Engineer: The surface this nanobody covers is a largely helical face of the HTH araC/xylS-type domain-containing protein from Paenibacillus xylanivorans, mixing charged and hydrophobic side chains.

The target sequence is MQYYIRDHYPEPNLSLELVSNSAGLSSSYLGKLFKGSTGQSFSEYLNHTRLEMARELLLTTKDTAAKISETVGMYNITYFSTLFKKKYGASPSAYREQASIRGVEDDLFNGNQKSEGIGDNAD

The starting nanobody is QVQLVESGGGLVQAGGSLRLSCAASGFTYDPYLMAWYRQAPGKEREWVAAIRTFLGTTKYADSVKGRFTISRDNAKNTVYLQMNSLKPEDTAVYYCYVSTIGGYWGQGTQVTVSA

The two are predicted to dock like this:
């Protein structure tokens, strides 16, 4: 099941019901099996995968938040932004801006190796 | 509160190996990058190796490519630096760095490589 999500997460209609129907299993059974093996519901895991991929794209590309949302299978930009902020502490655009201010060493696209504006040493 | 605890530093002869660990805890928001930096006496802190937490992509400074390996344990939020074929010029304080919405530094661990 986890492999299926990693291959199909951009598909906007992906759901436990869709997967259950294609496998010939009840969604109740498959959902319990999935939660038991992963510790997350199917929708929680799908959202997690989409949001993690969106964060990667924000930091490695110049695509807009709206484009990234669509790329990861989340066509409601408002909902995407709400979930992203809840999970990572800032809106998608603010998150990208904060990474840039932090000296861009976290952005593989820019290749910056020095930290600037990061909290001081560990004293 | 975020805490980064480095360990594994010490004194080693040239050609030897050390493995550094950094145990990270207390994050409100999941990290996306973990890295090692080092600072030799009288020099600026420099990046050594980095790993992306979701995709696992690694990058290395040219001076350590082929000798150092960064890895992590997702379950424990622990990042490692395996240092092989150590040289006296690798002597430095090694710092763990973790990025979330903010950036966080460990206290550092001394690595000394004798000739």
């Amino acid at each position: 099941m986890q492999y299926y999500i990693r291959d199909h997460y951009p598909e906007p209609n992906l759901s436990l019901e869709l997967v259950s129907n294609s496998a010939g299993l009840s969604s109740s059974y498959l959902g319990k099996l999935f939660k038991g093996s992963t510790g997350q519901s199917f929708s929680e895991y799908l959202n997690h995968t989409r949001l993690e991929m969106a964060r990667e794209l924000l930091l490695t590309t110049k695509d807009t938040a709206a484009k990234i949302s669509e790329t990861v299978g989340m066509y409601n930009i408002t909902y995407f932004s709400t979930l992203f902020k809840k999970k990572y502490g800032a809106s998608p655009s603010a998150y990208r801006e904060q990474a840039s201010i932090r000296g861009v060493e976290d952005d593989l696209f820019n290749g910056n190796q020095k930290s600037e504006g990061i909290g001081d040493n560990a004293d | 509160q975020v805490q980064l605890v480095e360990s594994g530093g010490g004194l080693v002869q040239a050609g030897g190996s050390l493995r550094l660990s950094c145990a990270a805890s207390g994050f409100t928001y999941d990290p996306y990058l973990m890295a090692w930096y080092r600072q030799a006496p009288g020099k600026e802190r420099e990046w050594v190796a980095a790993i992306r937490t979701f995709l696992g992509t690694t990058k290395y400074a040219d001076s350590v490519k082929g000798r150092f390996t960064i890895s992590r344990d997702n379950a424990k939020n622990t990042v490692y630096l395996q240092m092989n074929s150590l040289k006296p010029e690798d002597t430095a304080v090694y710092y763990c760095y973790v990025s979330t919405i903010g950036g966080y530094w460990g206290q550092g661990t001394q690595v000394t490589v004798s000739a």

Analyst: The structures and changes in binding we discuss all come from computation, not measurement. Numbering is sequential along each chain, with no antibody scheme. Each step makes substitutions in the incumbent, the best design so far, and is compared with it.

Engineer: What does L55Y in CDR2 do?

Analyst: Predicted affinity is much lower. The binder's L55 rests against target E56, and the tyrosine variant cannot be placed reliably. A large ring may not fit where leucine does.

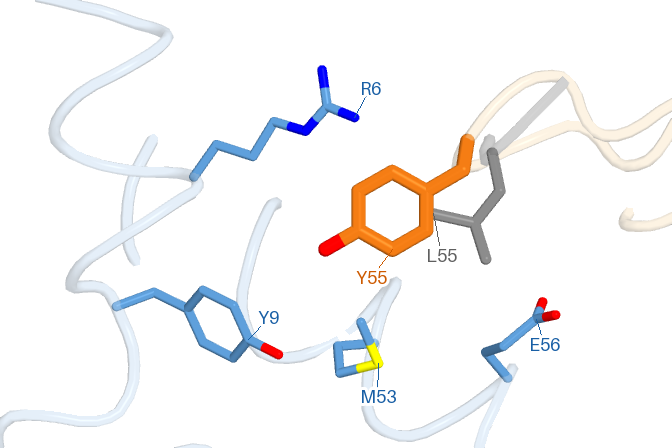
L55Y near target M53 and E56, with the old side chain gray, the new one orange and target residues blue. Here and below, any dashes link polar atoms that lie close in one sampled model; the text follows the consensus of the predictions, so the two can differ.

Engineer: And Y29W with Y32I, both in CDR1?

Analyst: The pair is predicted to bind far worse. Binder Y29 lies against target K87, Y88 and G89. Binder Y32 touches target R55, L59 and Y95, and hydrogen-bonds to target R102 and D106. Isoleucine cannot make those side-chain bonds and tryptophan adds bulk, but the variant's position is uncertain and either could be responsible.

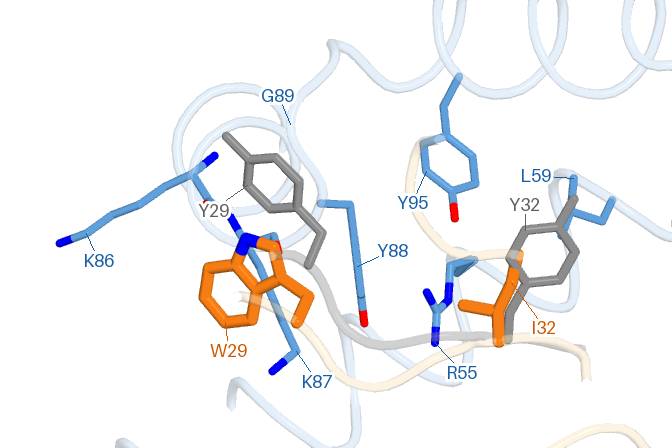
Y29W and Y32I laid onto the earlier design's pose, with target R55, L59, K87 and Y88.

Engineer: How about F54D in CDR2?

Analyst: The predicted effect is strongly negative. The binder's F54 leans on target E52 and M53. No dependable arrangement emerges for aspartate, which presumably gives up hydrophobic contact while bringing negative charge near a glutamate.

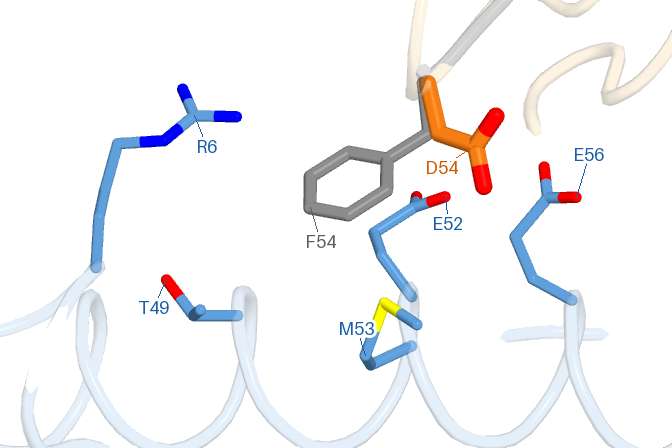
F54D laid onto the earlier design's pose, with target E52, M53 and E56.

Engineer: What happens with K59V, also in CDR2?

Analyst: Predicted affinity decreases. Binder K59 touches target L108, probably through its long hydrocarbon stem. Valine may be too short to reach, though the modelled complex is too uncertain to tell.

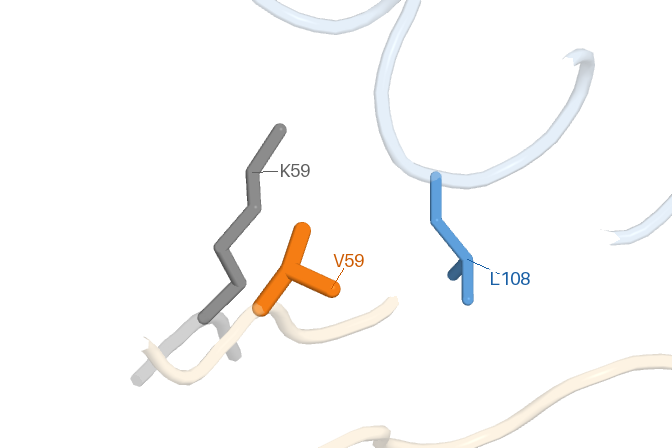
K59V beside target L108.

Engineer: Suppose D30T in CDR1 comes with G102I in CDR3.

Analyst: That design is inferior by the score, with no settled placement. Binder D30 sits near the like charge of target E52, but forms a salt bridge with target K87 and a backbone hydrogen bond to target R55. Threonine removes both the repulsion and the bridge. Binder G102 only grazes target R102, and isoleucine could crowd or stiffen the loop. Their effects cannot be separated.

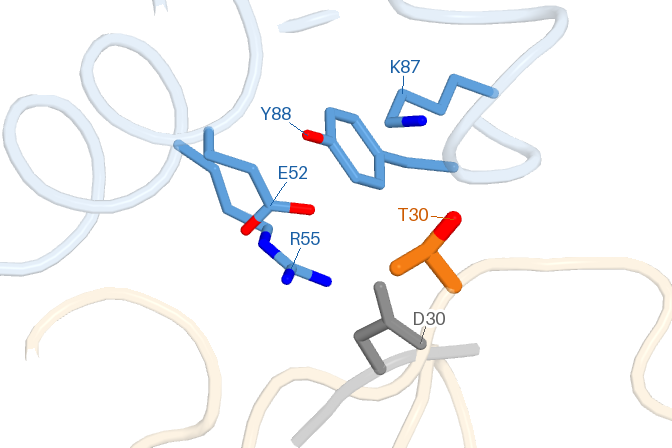
D30T with target E52, R55, K87 and Y88.

Engineer: What about Y29F alone?

Analyst: It is predicted to bind worse. Phenylalanine keeps the ring that meets target K87, Y88 and G89, yet the variant's docking is unreliable. The hydroxyl seems to matter, although it has no identified hydrogen bond to the target.

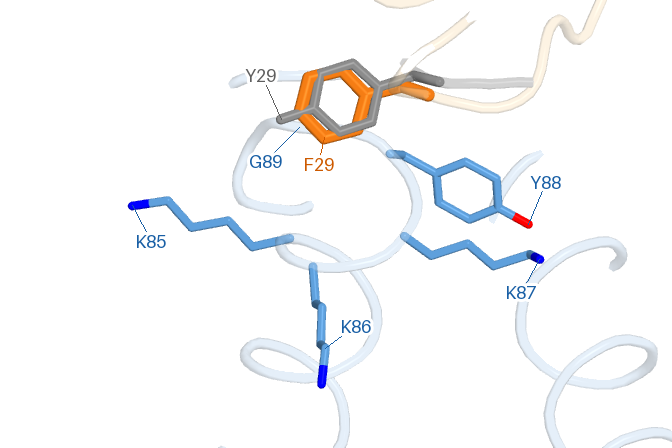
Y29F with target K87, Y88 and G89.

Engineer: How does R52I in CDR2 fare?

Analyst: Predicted affinity decreases sharply. The binder's R52 forms a salt bridge with target E56 and a hydrogen bond to the backbone of target D106. Isoleucine can supply neither, which plausibly explains why no clear binding mode appears.

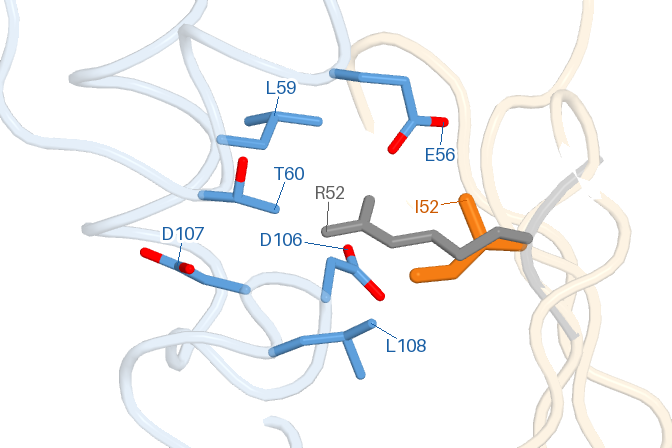
R52I laid onto the earlier design's pose, with target E56 and D106.

Engineer: And Y29F together with Y32E?

Analyst: This is far inferior by the score, and its orientation is unresolved. Glutamate replaces the well-connected ring of binder Y32 with a charge near acidic target residues. The loss exceeds that of Y29F alone, suggesting that Y32E adds harm.

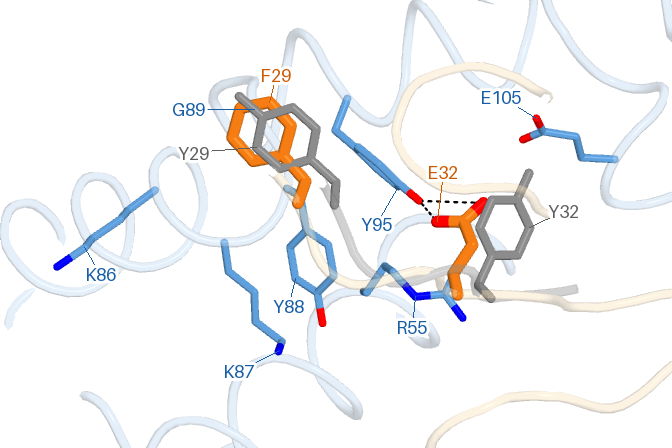
Y29F and Y32E with target R55, K87, Y88, Y95 and E105.

Engineer: What comes of F54W with G102Y?

Analyst: The predicted effect is negative. Both add bulk, one against target E52 and M53, the other near target R102. Crowding is possible, but without a trustworthy structure neither can be singled out. The starting design remains the incumbent.

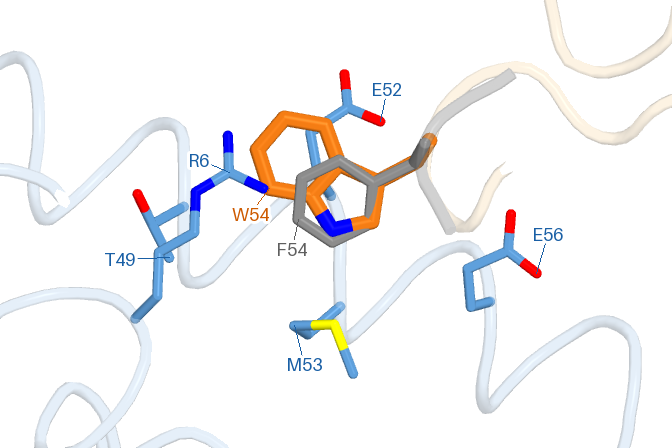
F54W with target T49, E52 and M53.

Engineer: How about L33A in CDR1 with S99D in CDR3?

Analyst: Predicted affinity increases, and this becomes the incumbent. Binder L33 touches target D106, whereas the alanine just brushes target L108. Binder S99 has only glancing contact with target R102 and D106, whereas the aspartate forms a salt bridge with R102 and meets target V104. Binder Y32 also gains a hydrogen bond to target E56. The new charge pair may help, and alanine may let that stretch of target settle differently, but the credit belongs to the pair.

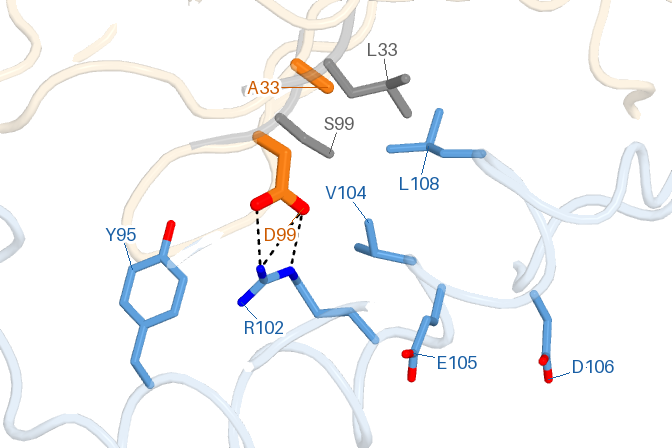
L33A and S99D with target R102, V104, D106 and L108.

Engineer: What does F54W do alone on that incumbent?

Analyst: Predicted affinity is lower. Tryptophan meets the same target residues as phenylalanine, now T49, E52 and M53. Elsewhere, binder E46 gains contact with target Q113, and binder D99 with target L108. These contacts do not explain the loss.

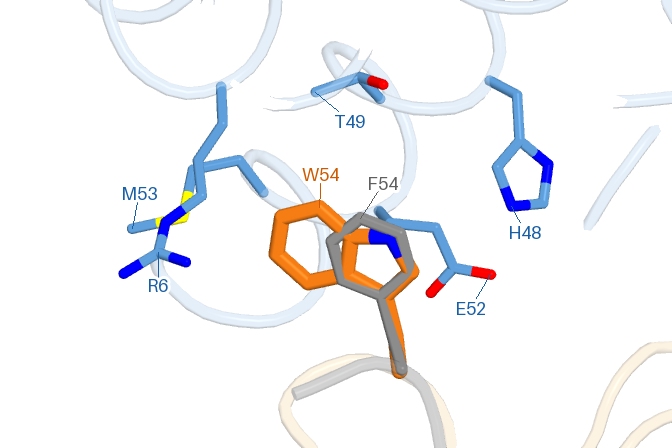
F54W with target H48, T49, E52 and M53.

Engineer: And D99K?

Analyst: It is predicted to bind much worse. The binder's D99 pairs with target R102, and lysine would turn that attraction into repulsion. That is the likely cause, though the variant has no reliable placement.

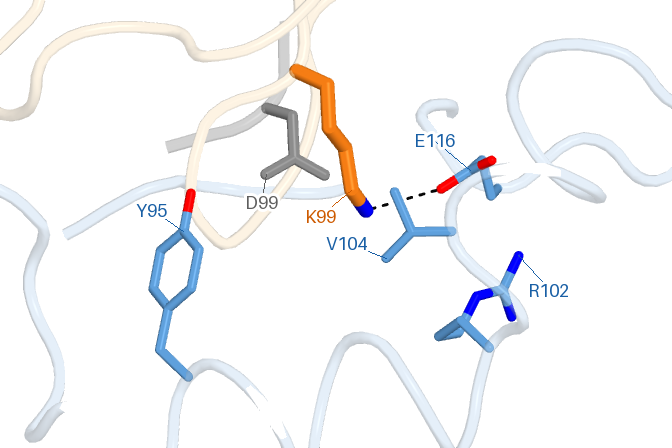
D99K with target R102 and V104.

Engineer: What about A33T?

Analyst: The predicted effect is negative, and large. Binder A33 is only lightly in contact with target L108, and the threonine complex is poorly defined. Perhaps this arrangement leaves no room for a branched, polar side chain.

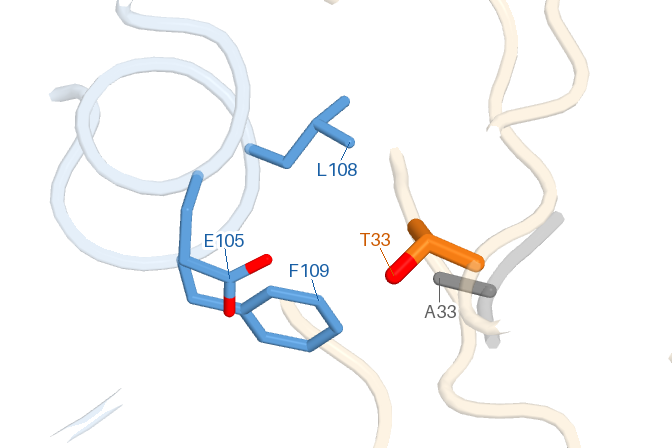
A33T with target E105, L108 and F109.

Engineer: How does Y29F fare in this background?

Analyst: Predicted affinity is far lower. Both rings lie against target Y88 and G89, so the contacts offer no explanation. Still, removing the hydroxyl is unfavorable in both backgrounds.

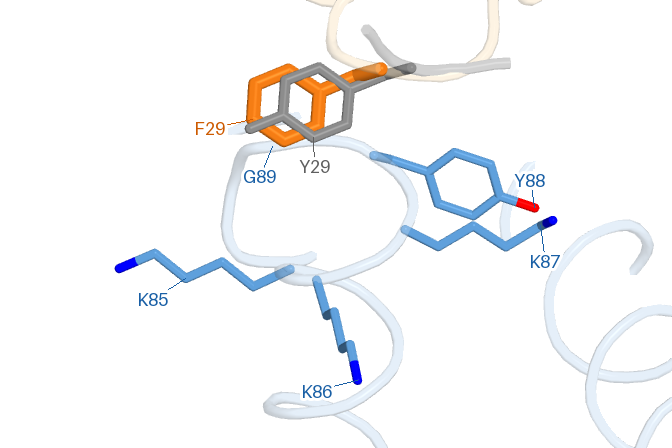
Y29F with target K87, Y88 and G89.

Engineer: What does R52K do?

Analyst: It is superior by the score and becomes the incumbent, keeping A33 and D99. Binder R52 at this point bridges to target E56 and touches target F109. Lysine keeps both, lies closer along E56 and adds a salt bridge to target E105. Taken with R52I, this suggests the site needs positive charge, and that lysine fits better between the two glutamates.

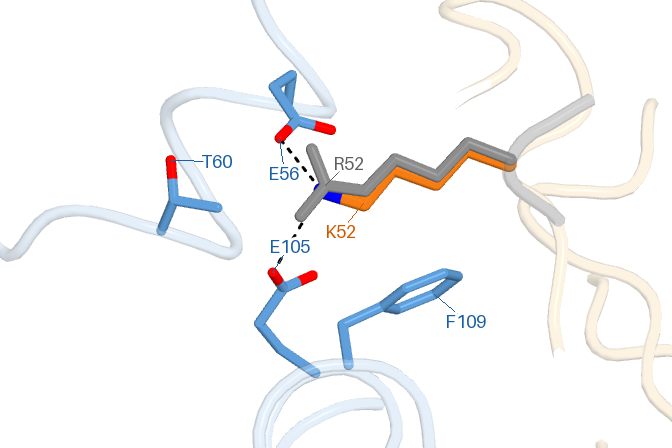
R52K with target E56, E105 and F109.

Engineer: And Y32I with K59E?

Analyst: Predicted affinity decreases steeply. Binder Y32 now rests against target R55, L59 and V104 and hydrogen-bonds to target E56 and E105, while binder K59 touches target F109. The variant loses the tyrosine and reverses a charge facing an acidic region. Either could hurt, and the complex is too uncertain to say which.

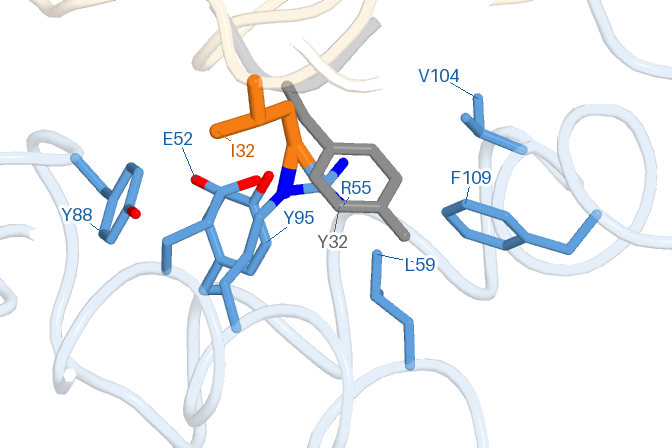
Y32I with target R55, L59, V104 and F109.

Engineer: What about T53L in CDR2?

Analyst: It is predicted to bind better and takes over as incumbent. Binder T53 skims target R55, while leucine has no lasting target contact. The gains lie elsewhere: binder D30 settles against target K87 with a hydrogen bond between their backbones, and binder I101 reaches target A90. Leucine may act indirectly, by shaping the neighboring loops.

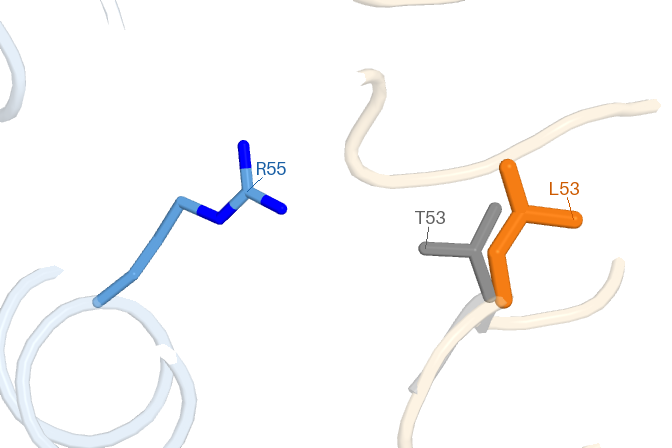
T53L near target R55.

Engineer: And Y32E by itself?

Analyst: Predicted affinity is much lower. Glutamate keeps contact with target R55, but loses target L59 and V104 and both hydrogen bonds, and sits near the like charge of target E105. Binder I101 also loses target A90. The site appears to need a ring and a hydrogen-bond donor, which fits the Y32I variants too.

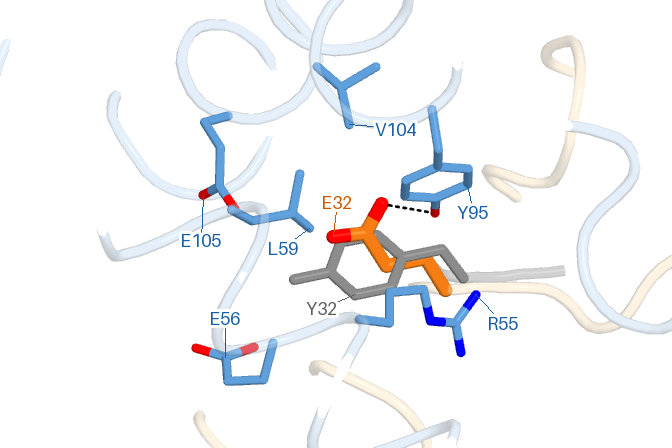
Y32E with target R55, E56, L59, V104 and E105.

Engineer: Which design is best overall?

Analyst: The one carrying L33A, R52K, T53L and S99D. It is predicted to bind far better than the start, and its interface is modelled with confidence.

Its sequence is QVQLVESGGGLVQAGGSLRLSCAASGFTYDPYAMAWYRQAPGKEREWVAAIKLFLGTTKYADSVKGRFTISRDNAKNTVYLQMNSLKPEDTAVYYCYVDTIGGYWGQGTQVTVSA

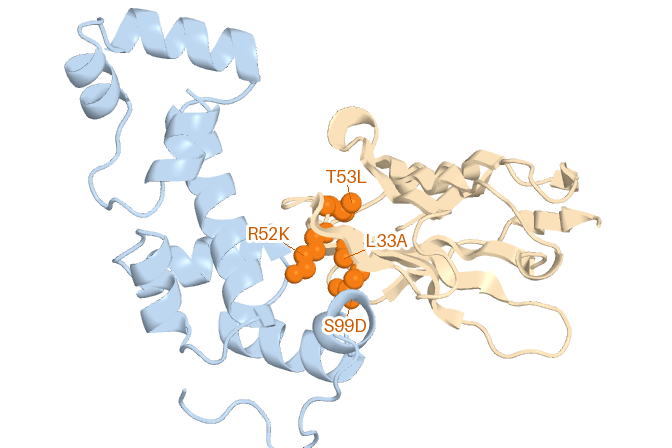
The final complex, with the target pale blue, the binder pale orange and side chains that differ from the start as orange spheres.

Engineer: So what does this target want from a binder?

Analyst: The predictions favor matched charges around a well-fitted aromatic center. Binder Y32 covers target R55, L59 and V104 and hydrogen-bonds to target E56 and E105. Lysine at binder 52 pairs with those same glutamates, aspartate at binder 99 with target R102, and binder D30 with target K87.

Around them, the predictions prefer binder Y29, hydroxyl included, against the target's K87 to G89, binder F54 against target H48, T49 and E52, and binder L55 against target E56. Target L108 and F109 form a hydrophobic patch met by binder A33, Y37, W47, A50 and K59. Leucine at binder 53 seems to help from outside the interface.

On the binder, the predictions argue against acid at 32 or 54, positive charge at 99, loss of positive charge at 52, larger rings at 54 or 55, valine at 59, and threonine in place of the small alanine at 33.